# Reading a nanobody interface on Death on curing protein

A tryptophan on a strand of the bacterial Death on curing protein offers a binder a broad, flat ring to lie against. The same site includes an acidic loop, a hydrophobic patch near the N-terminus, and a helix and strand near the C-terminus.

Target sequence: MSIWRWVDQHSLILLNDESLAEHGGASGLCDEGLLQSALARPRHLVAYGEPDLAELAAAYGIGIAKNHPFVDGNRRAAFLAVGLFLALNGWRLNVAQAEATLVMFDVAASTIDEEGFAAWIREHLKQR

Starting nanobody: QVQLQESGGGLVAAGGSLRLSCAASGNNFSIYGGGWYRQAPGKERELVASINFQDSTDYADSVKGRFTISRDNAKNTVYLAMASLKPEDTAVYYCAAIIIGRVLPRLPKEEEYDYWGQGTQVTVSS

Co-folded model of the target and the binder:
């Protein structure tokens, strides 16, 4: 059985609210169902395959960036979800903030696909 | 450029103990899957012990209760503590590690290891 620690919806909403307080933008959800759907995708991957840590983290990021569940800050929220999932499982990204910002622009613009984003995450992983 | 270096092998009397170490050198990174394999003359290489990033372990039946695999994240090192050694344990012991690859909560399969050591001889005399 997989023993992954999953991102909690409430925790992500709180993190996004803190990020918006620091960087600006309107708080709140546009659609709770879209957030729930994005957060459920990694669990579905486990149900139908054997995803690794990076693939699960990428699913969180792509899901939030594409579903746009928040009023503002969806790109930043997507990255926060990636970071939170990794941290819950004892990992972190070892990457400069500027590089992370660039990859998240590519995620939001769909110029990097989920497989490519997983590969990028995998190359920058460090166990805590 | 990652290199794995085994140490702690050698000659030991039956009933004795050895502790093998496998240290990864190179850039800052973590070993998140480790294994020890052995190959005696004329035999195929076989799994001895494996460990994943959550410290779940598995052992060959022939070594259960006598050998213990462990790891130290701070030192990027995997260990094999061998006790109650038998002449049948005589072999070249190889360390294997996952450093760049799929991080899975299950134990690694032999084909999933990124890096292998050169091997260290363990000889158990009667």
């Amino acid at each position: 059985m997989s023993i992954w620690r999953w991102v909690d919806q409430h925790s992500l909403i709180l993190l996004n609210d803190e990020s918006l307080a620091e960087h600006g933008g309107a708080s709140g959800l546009c659609d709770e169902g879209l957030l729930q759907s994005a957060l459920a995708r990694p669990r579905h991957l486990v149900a139908y395959g054997e995803p690794d840590l990076a693939e699960l983290a990428a699913a969180y990021g792509i899901g939030i960036a594409k579903n746009h569940p928040f009023v503002d800050g969806n790109r930043r929220a997507a990255f926060l979800a990636v970071g939170l999932f990794l941290a819950l499982n004892g990992w972190r990204l070892n990457v400069a903030q500027a590089e992370a910002t660039l990859v998240m622009f590519d995620v939001a613009a769909s110029t990097i696909d989920e497989e490519g984003f997983a590969a990028w995450i995998r190359e920058h992983l460090k166990q805590r | 450029q990652v290199q794995l270096q085994e140490s702690g092998g050698g000659l030991v009397a039956a009933g004795g103990s050895l502790r093998l170490s496998c240290a990864a050198s190179g850039n800052n990174f973590s070993i998140y899957g480790g294994g020890w394999y052995r190959q005696a003359p004329g035999k195929e290489r076989e799994l001895v012990a494996s460990i994943n990033f959550q410290d779940s372990t598995d052992y060959a039946d022939s070594v259960k209760g006598r050998f213990t695999i462990s790891r130290d994240n701070a030192k990027n090192t995997v260990y094999l503590a061998m006790a109650s050694l038998k002449p049948e344990d005589t072999a070249v012991y190889y360390c294997a590690a996952i450093i760049i690859g799929r991080v899975l909560p299950r134990l690694p399969k032999e084909e999933e290891y990124d890096y292998w050591g050169q091997g260290t001889q363990v000889t158990v005399s009667s």

None of these binders has been made or tested, so all structures and binding effects are predictions. Numbering is sequential along each chain, with no antibody scheme applied. Target residues are labelled as such, and all others belong to the nanobody.

At the start, the first two binding loops, CDR1 and CDR2, meet target W91. The third, CDR3, spans the acidic loop and hydrophobic patch, while framework residues R71 and N73 hydrogen-bond to target Q127.

## The tryptophans and the acidic loop

Trial 1 is F29N+F53A. F29 has no steady target contact, while F53 rests on target W4 and W91 and hydrogen-bonds through its backbone to target Q127. In terms of predicted binding, the pair improves on the start and becomes the best design so far. A53 keeps those contacts except target W4, though R102 loses its links to target E50 and E55, and L104 leaves target E50. The ring at 53 seems dispensable, but the contacts do not explain the gain.

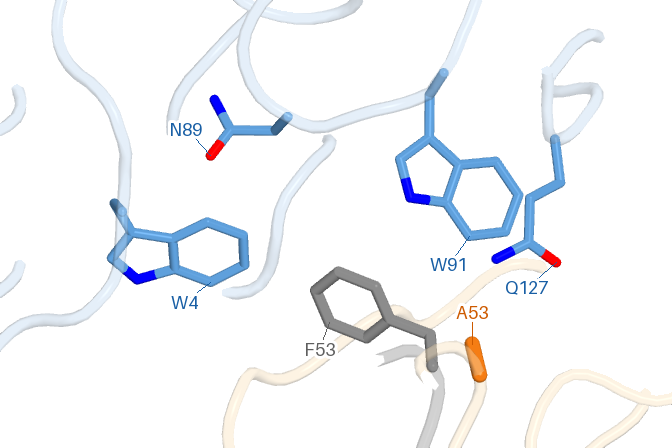
F53A beside target W4, W91 and Q127, with the old side chain gray, the new one orange and target residues blue. Only one of the repeated predictions is pictured each time, with dashes for its possible hydrogen bonds; the text goes by what most predictions agree on, which may be fewer bonds.

Trial 2 is G101Y+R102K. G101 grazes target D52, R122 and L125, and R102 lies against target D52. We'd expect this variant to bind more weakly than the best design so far. Y101 only brushes target R122, while K102 meets target D52 and R122. Although Q54 gains hydrogen bonds, the loop may accommodate tyrosine poorly in place of glycine.

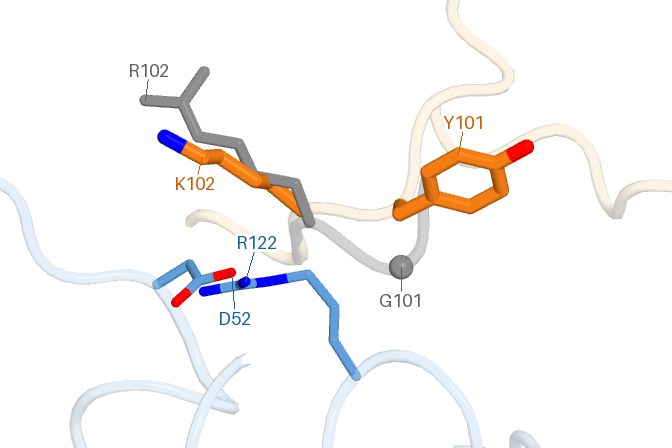
G101Y+R102K with target D52 and R122.

Trial 3, R102Q, changes only the arginine lying against target D52. As a result, much affinity is predicted to be lost. No reliable bound arrangement emerges. Glutamine is neutral, so a reasonable inference is that this acidic stretch needs a positive partner.

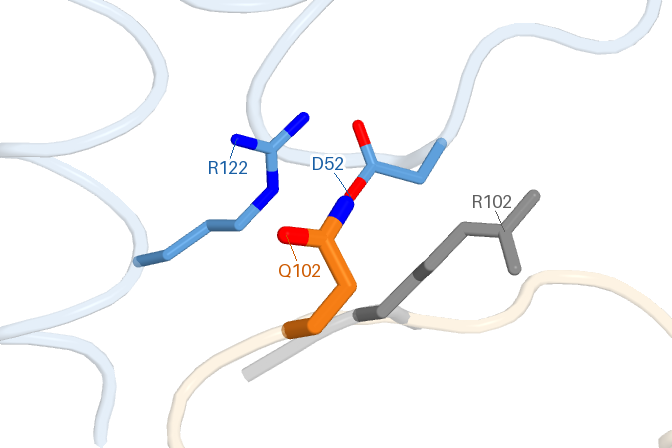
R102Q, laid onto the earlier design's pose, with target D52 and R122.

## The C-terminal segment and the hydrophobic patch

Trial 4 is S30N+Y32Q+I100H+R102K. S30 has no steady contact, Y32 rests on target W91, I100 grazes target R122, and R102 meets target D52. This variant's predicted affinity rises above the best design so far, and all four mutations are carried forward.

N30 now hydrogen-bonds to the backbone of target L125 and lies along target K126. Q32 and H100 touch the target only lightly, K102 stays on target D52, and L104 regains target E50. The new hold on the strand may help, but no mutation can be credited alone.

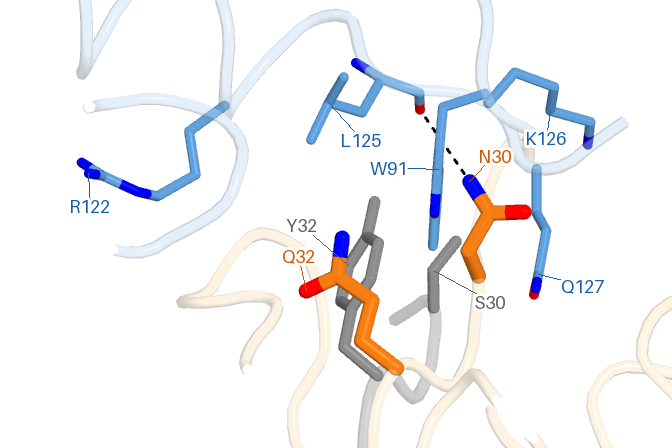
S30N and Y32Q with target W91, L125 and K126.

Trial 5 is G101N+P105L. G101 skims target D52 and R122, and P105 sits on target I3 and W4. In terms of modelled binding, this is a step backward. N101 hydrogen-bonds to the backbone of target R122 and L105 adds target S2, but N30 loses the strand and A53 leaves target W91. Replacing glycine and proline may reshape CDR3 enough to disturb distant contacts.

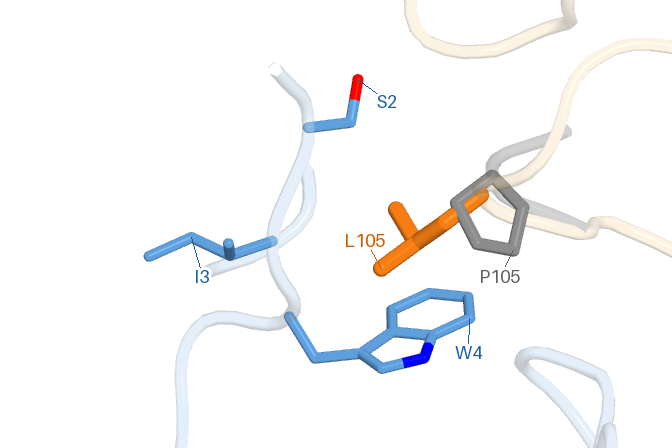
P105L with target S2, I3 and W4.

Trial 6 is N28Q+N30D. N28 hydrogen-bonds to target N94, and N30 holds target L125 and K126. We'd expect weaker binding than for the best design so far. D30 forms a salt bridge with target K126 and a hydrogen bond to the backbone of target Q127, while Q28 gives up target N94. That loss may outweigh the new pairing.

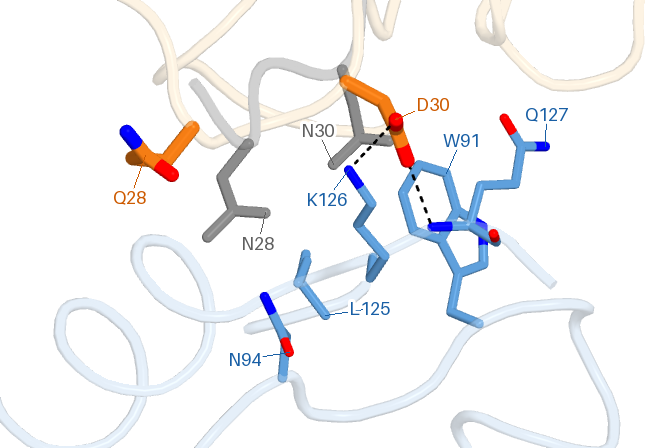
N28Q+N30D with target N94, L125, K126 and Q127.

## CDR3 and its partner loops

Trial 7 is N30R+A53F+H100A+L104T. N30 holds the C-terminal strand, A53 meets target W91 and Q127, H100 grazes target R122 and E123, and L104 covers target E50 and D52. These mutations bring a large computed loss of affinity. The binder cannot be placed with confidence, so the cause is unclear, though R30 might repel target K126.

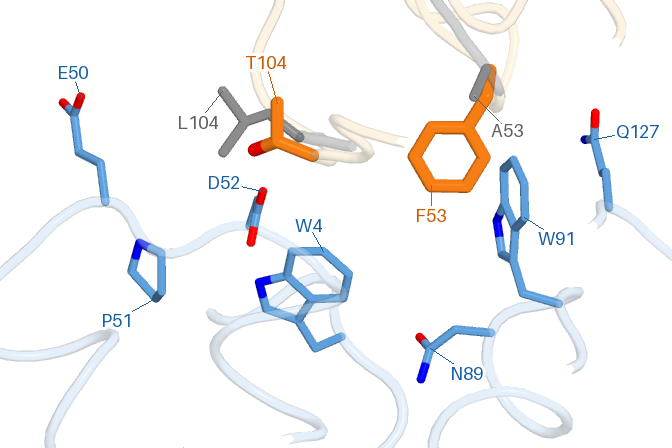
A53F and L104T with target W4, E50, D52 and W91.

Trial 8 is N30D+G101P, replacing the asparagine on target L125 and K126 and the glycine near target D52 and R122. Predicted affinity sinks far below the best design so far. P101 presses on target R122, but D30 finds no steady partner, A53 leaves target W91, and L104 leaves target E50. Proline may forbid a backbone shape that glycine allows.

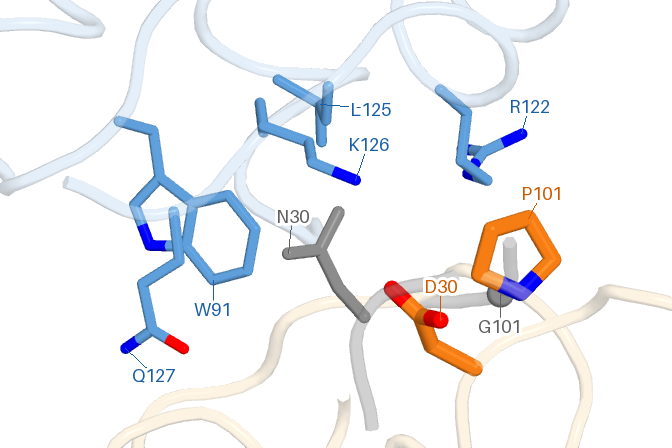
N30D+G101P with target R122, L125 and K126.

Trial 9, H100Y, enlarges a residue that just reaches target R122 and E123. For predicted binding, it is a step backward. Y100 makes no lasting contact, N30 releases the strand, and N73 loses target Q127. Even a peripheral residue can apparently affect how the nanobody sits.

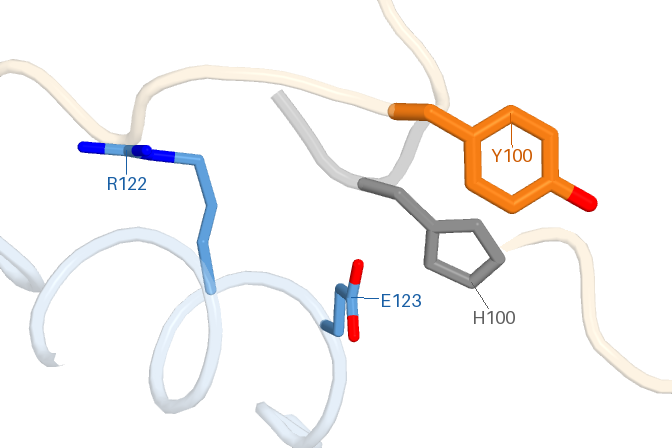
H100Y with target R122 and E123.

Trial 10 is N30R+A53Y+H100Y+K102R, at positions touching target K126, W91, R122 and D52, respectively. We'd expect far weaker binding than for the best design so far. Y53 keeps alanine's contacts and R102 adds bonds to target E50 and E55, but R30 merely brushes target K126 and N73 loses target Q127. H100Y is already unfavorable alone, and placing arginine beside a lysine may add to the cost.

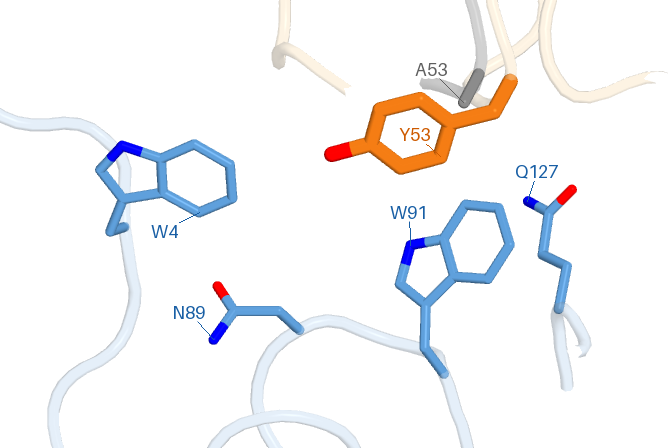
A53Y with target W4, W91 and Q127.

## Where CDR3 meets the acidic loop

Trial 11, L104I, alters the leucine covering target E50 and D52. As a result, much of the predicted affinity is lost. I104 retains only target D52, and N30 no longer lies against target K126. Isoleucine is the same size but branches nearer the backbone, which suggests that shape matters here beyond hydrophobicity.

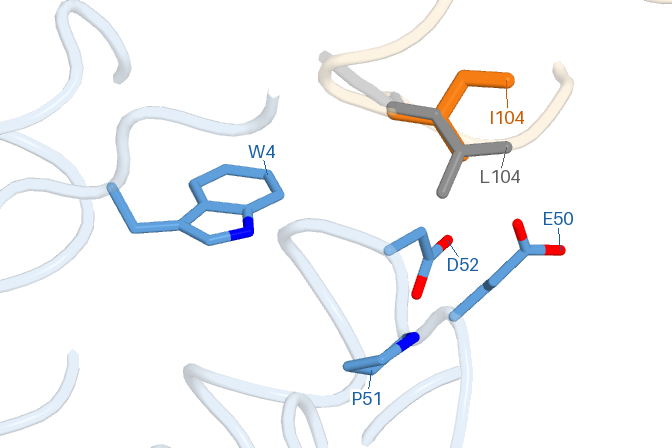
L104I with target E50, P51 and D52.

Trial 12 is L104A+R106I, changing that leucine and the arginine that forms a salt bridge with target E50. Computed affinity falls far below the best design so far. No dependable complex emerges, plausibly because both packing and charge pairing at the acidic loop are removed.

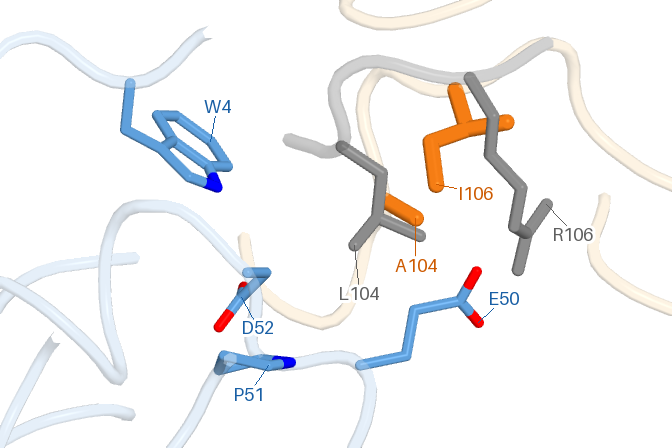
L104A+R106I, laid onto the earlier design's pose, with target E50 and D52.

Trial 13 is A53F+H100T+K102R+L104T. A53 meets target W91 and Q127, H100 grazes target R122 and E123, and K102 and L104 lie on the acidic loop. In modelled binding, the combination is a setback.

F53 reaches target W4 but loses its hydrogen bond, and T100 has no steady contact. R102 bonds to target E50 and E55 but approaches the like-charged target R122. Neither T104 nor R106 packs against target E50, which may contribute to the loss.

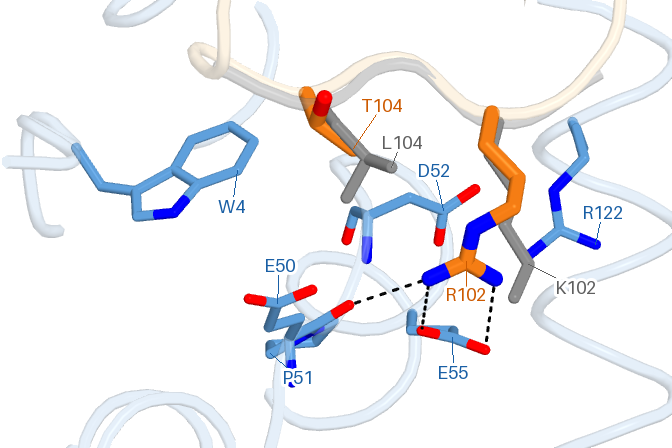
K102R and L104T with target E50, D52, E55 and R122.

## The strands and the neighboring helix

Trial 14 is N30H+V103L. N30 holds target L125 and K126, while V103 nestles against target L53 and W91 and pairs backbones with target L53. We'd expect much weaker binding than for the best design so far. There is no trustworthy bound structure to inspect, but either larger side chain might crowd its site.

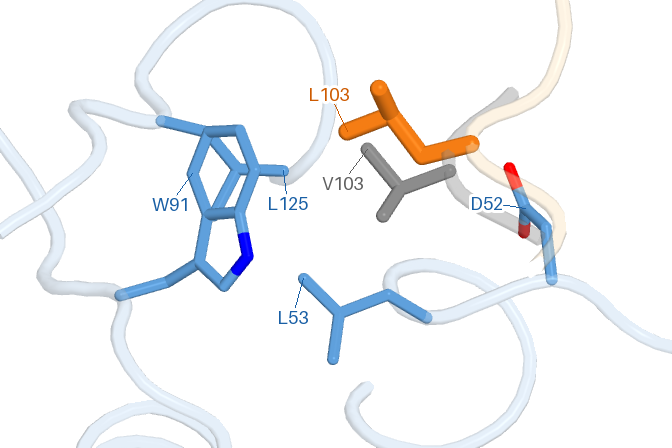
V103L with target L53, W91 and L125.

Trial 15 is N30D alone, again replacing the asparagine on target L125 and K126. As a result, affinity is predicted to be gained, and the mutation is kept. D30 trades the backbone of target L125 for that of target Q127 as its hydrogen-bond partner and adds a salt bridge with target K126. Charge complementarity is the likely benefit. By comparison, N28Q and G101P appear responsible for the losses in trials 6 and 8.

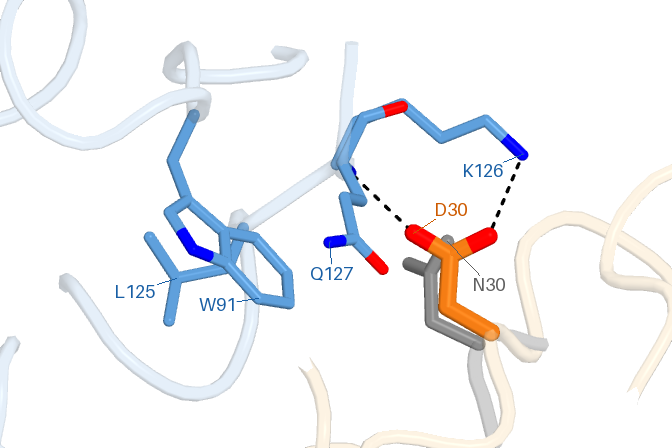
N30D with target L125, K126 and Q127.

## The whole interface

The best design overall carries F29N+S30D+Y32Q+F53A+I100H+R102K. It is predicted to bind far better than the start, with moderate confidence in its modelled interface.

Final sequence: QVQLQESGGGLVAAGGSLRLSCAASGNNNDIQGGGWYRQAPGKERELVASINAQDSTDYADSVKGRFTISRDNAKNTVYLAMASLKPEDTAVYYCAAIIHGKVLPRLPKEEEYDYWGQGTQVTVSS

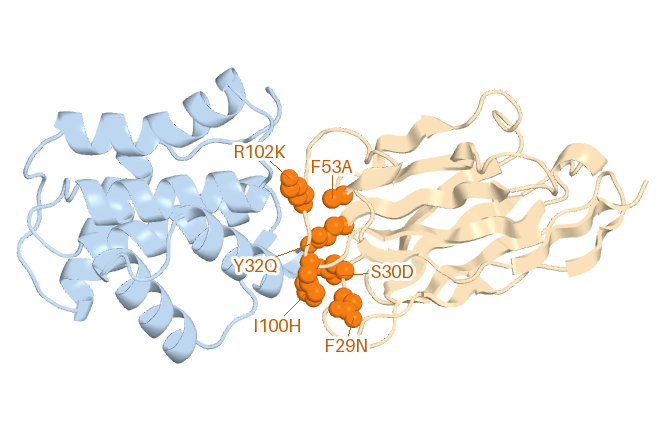
The final complex, with the target pale blue, the binder pale orange and side chains that differ from the start as orange spheres.

The predictions favor matching charge locally: aspartate at 30 for target K126, a positive side chain at 102 for target D52, and arginine at 106 for target E50. They also favor keeping the shape of CDR3, with glycine at 101, valine at 103 against target L53 and W91, leucine at 104 over the acidic loop, and proline at 105 on target I3 and W4. Q32 and A53 suffice against target W91, N28 is worth retaining, and R71 and N73 supply hydrogen bonds to target Q127. Support for the choices at 32, 53, 103, 105 and 106 comes only from combined mutations.

The predictions disfavor neutral glutamine at 102, isoleucine at 104, tyrosine at 100 and proline at 101. More generally, they warn against gaining a local contact at the expense of those on target W91, the acidic loop or the C-terminal strand.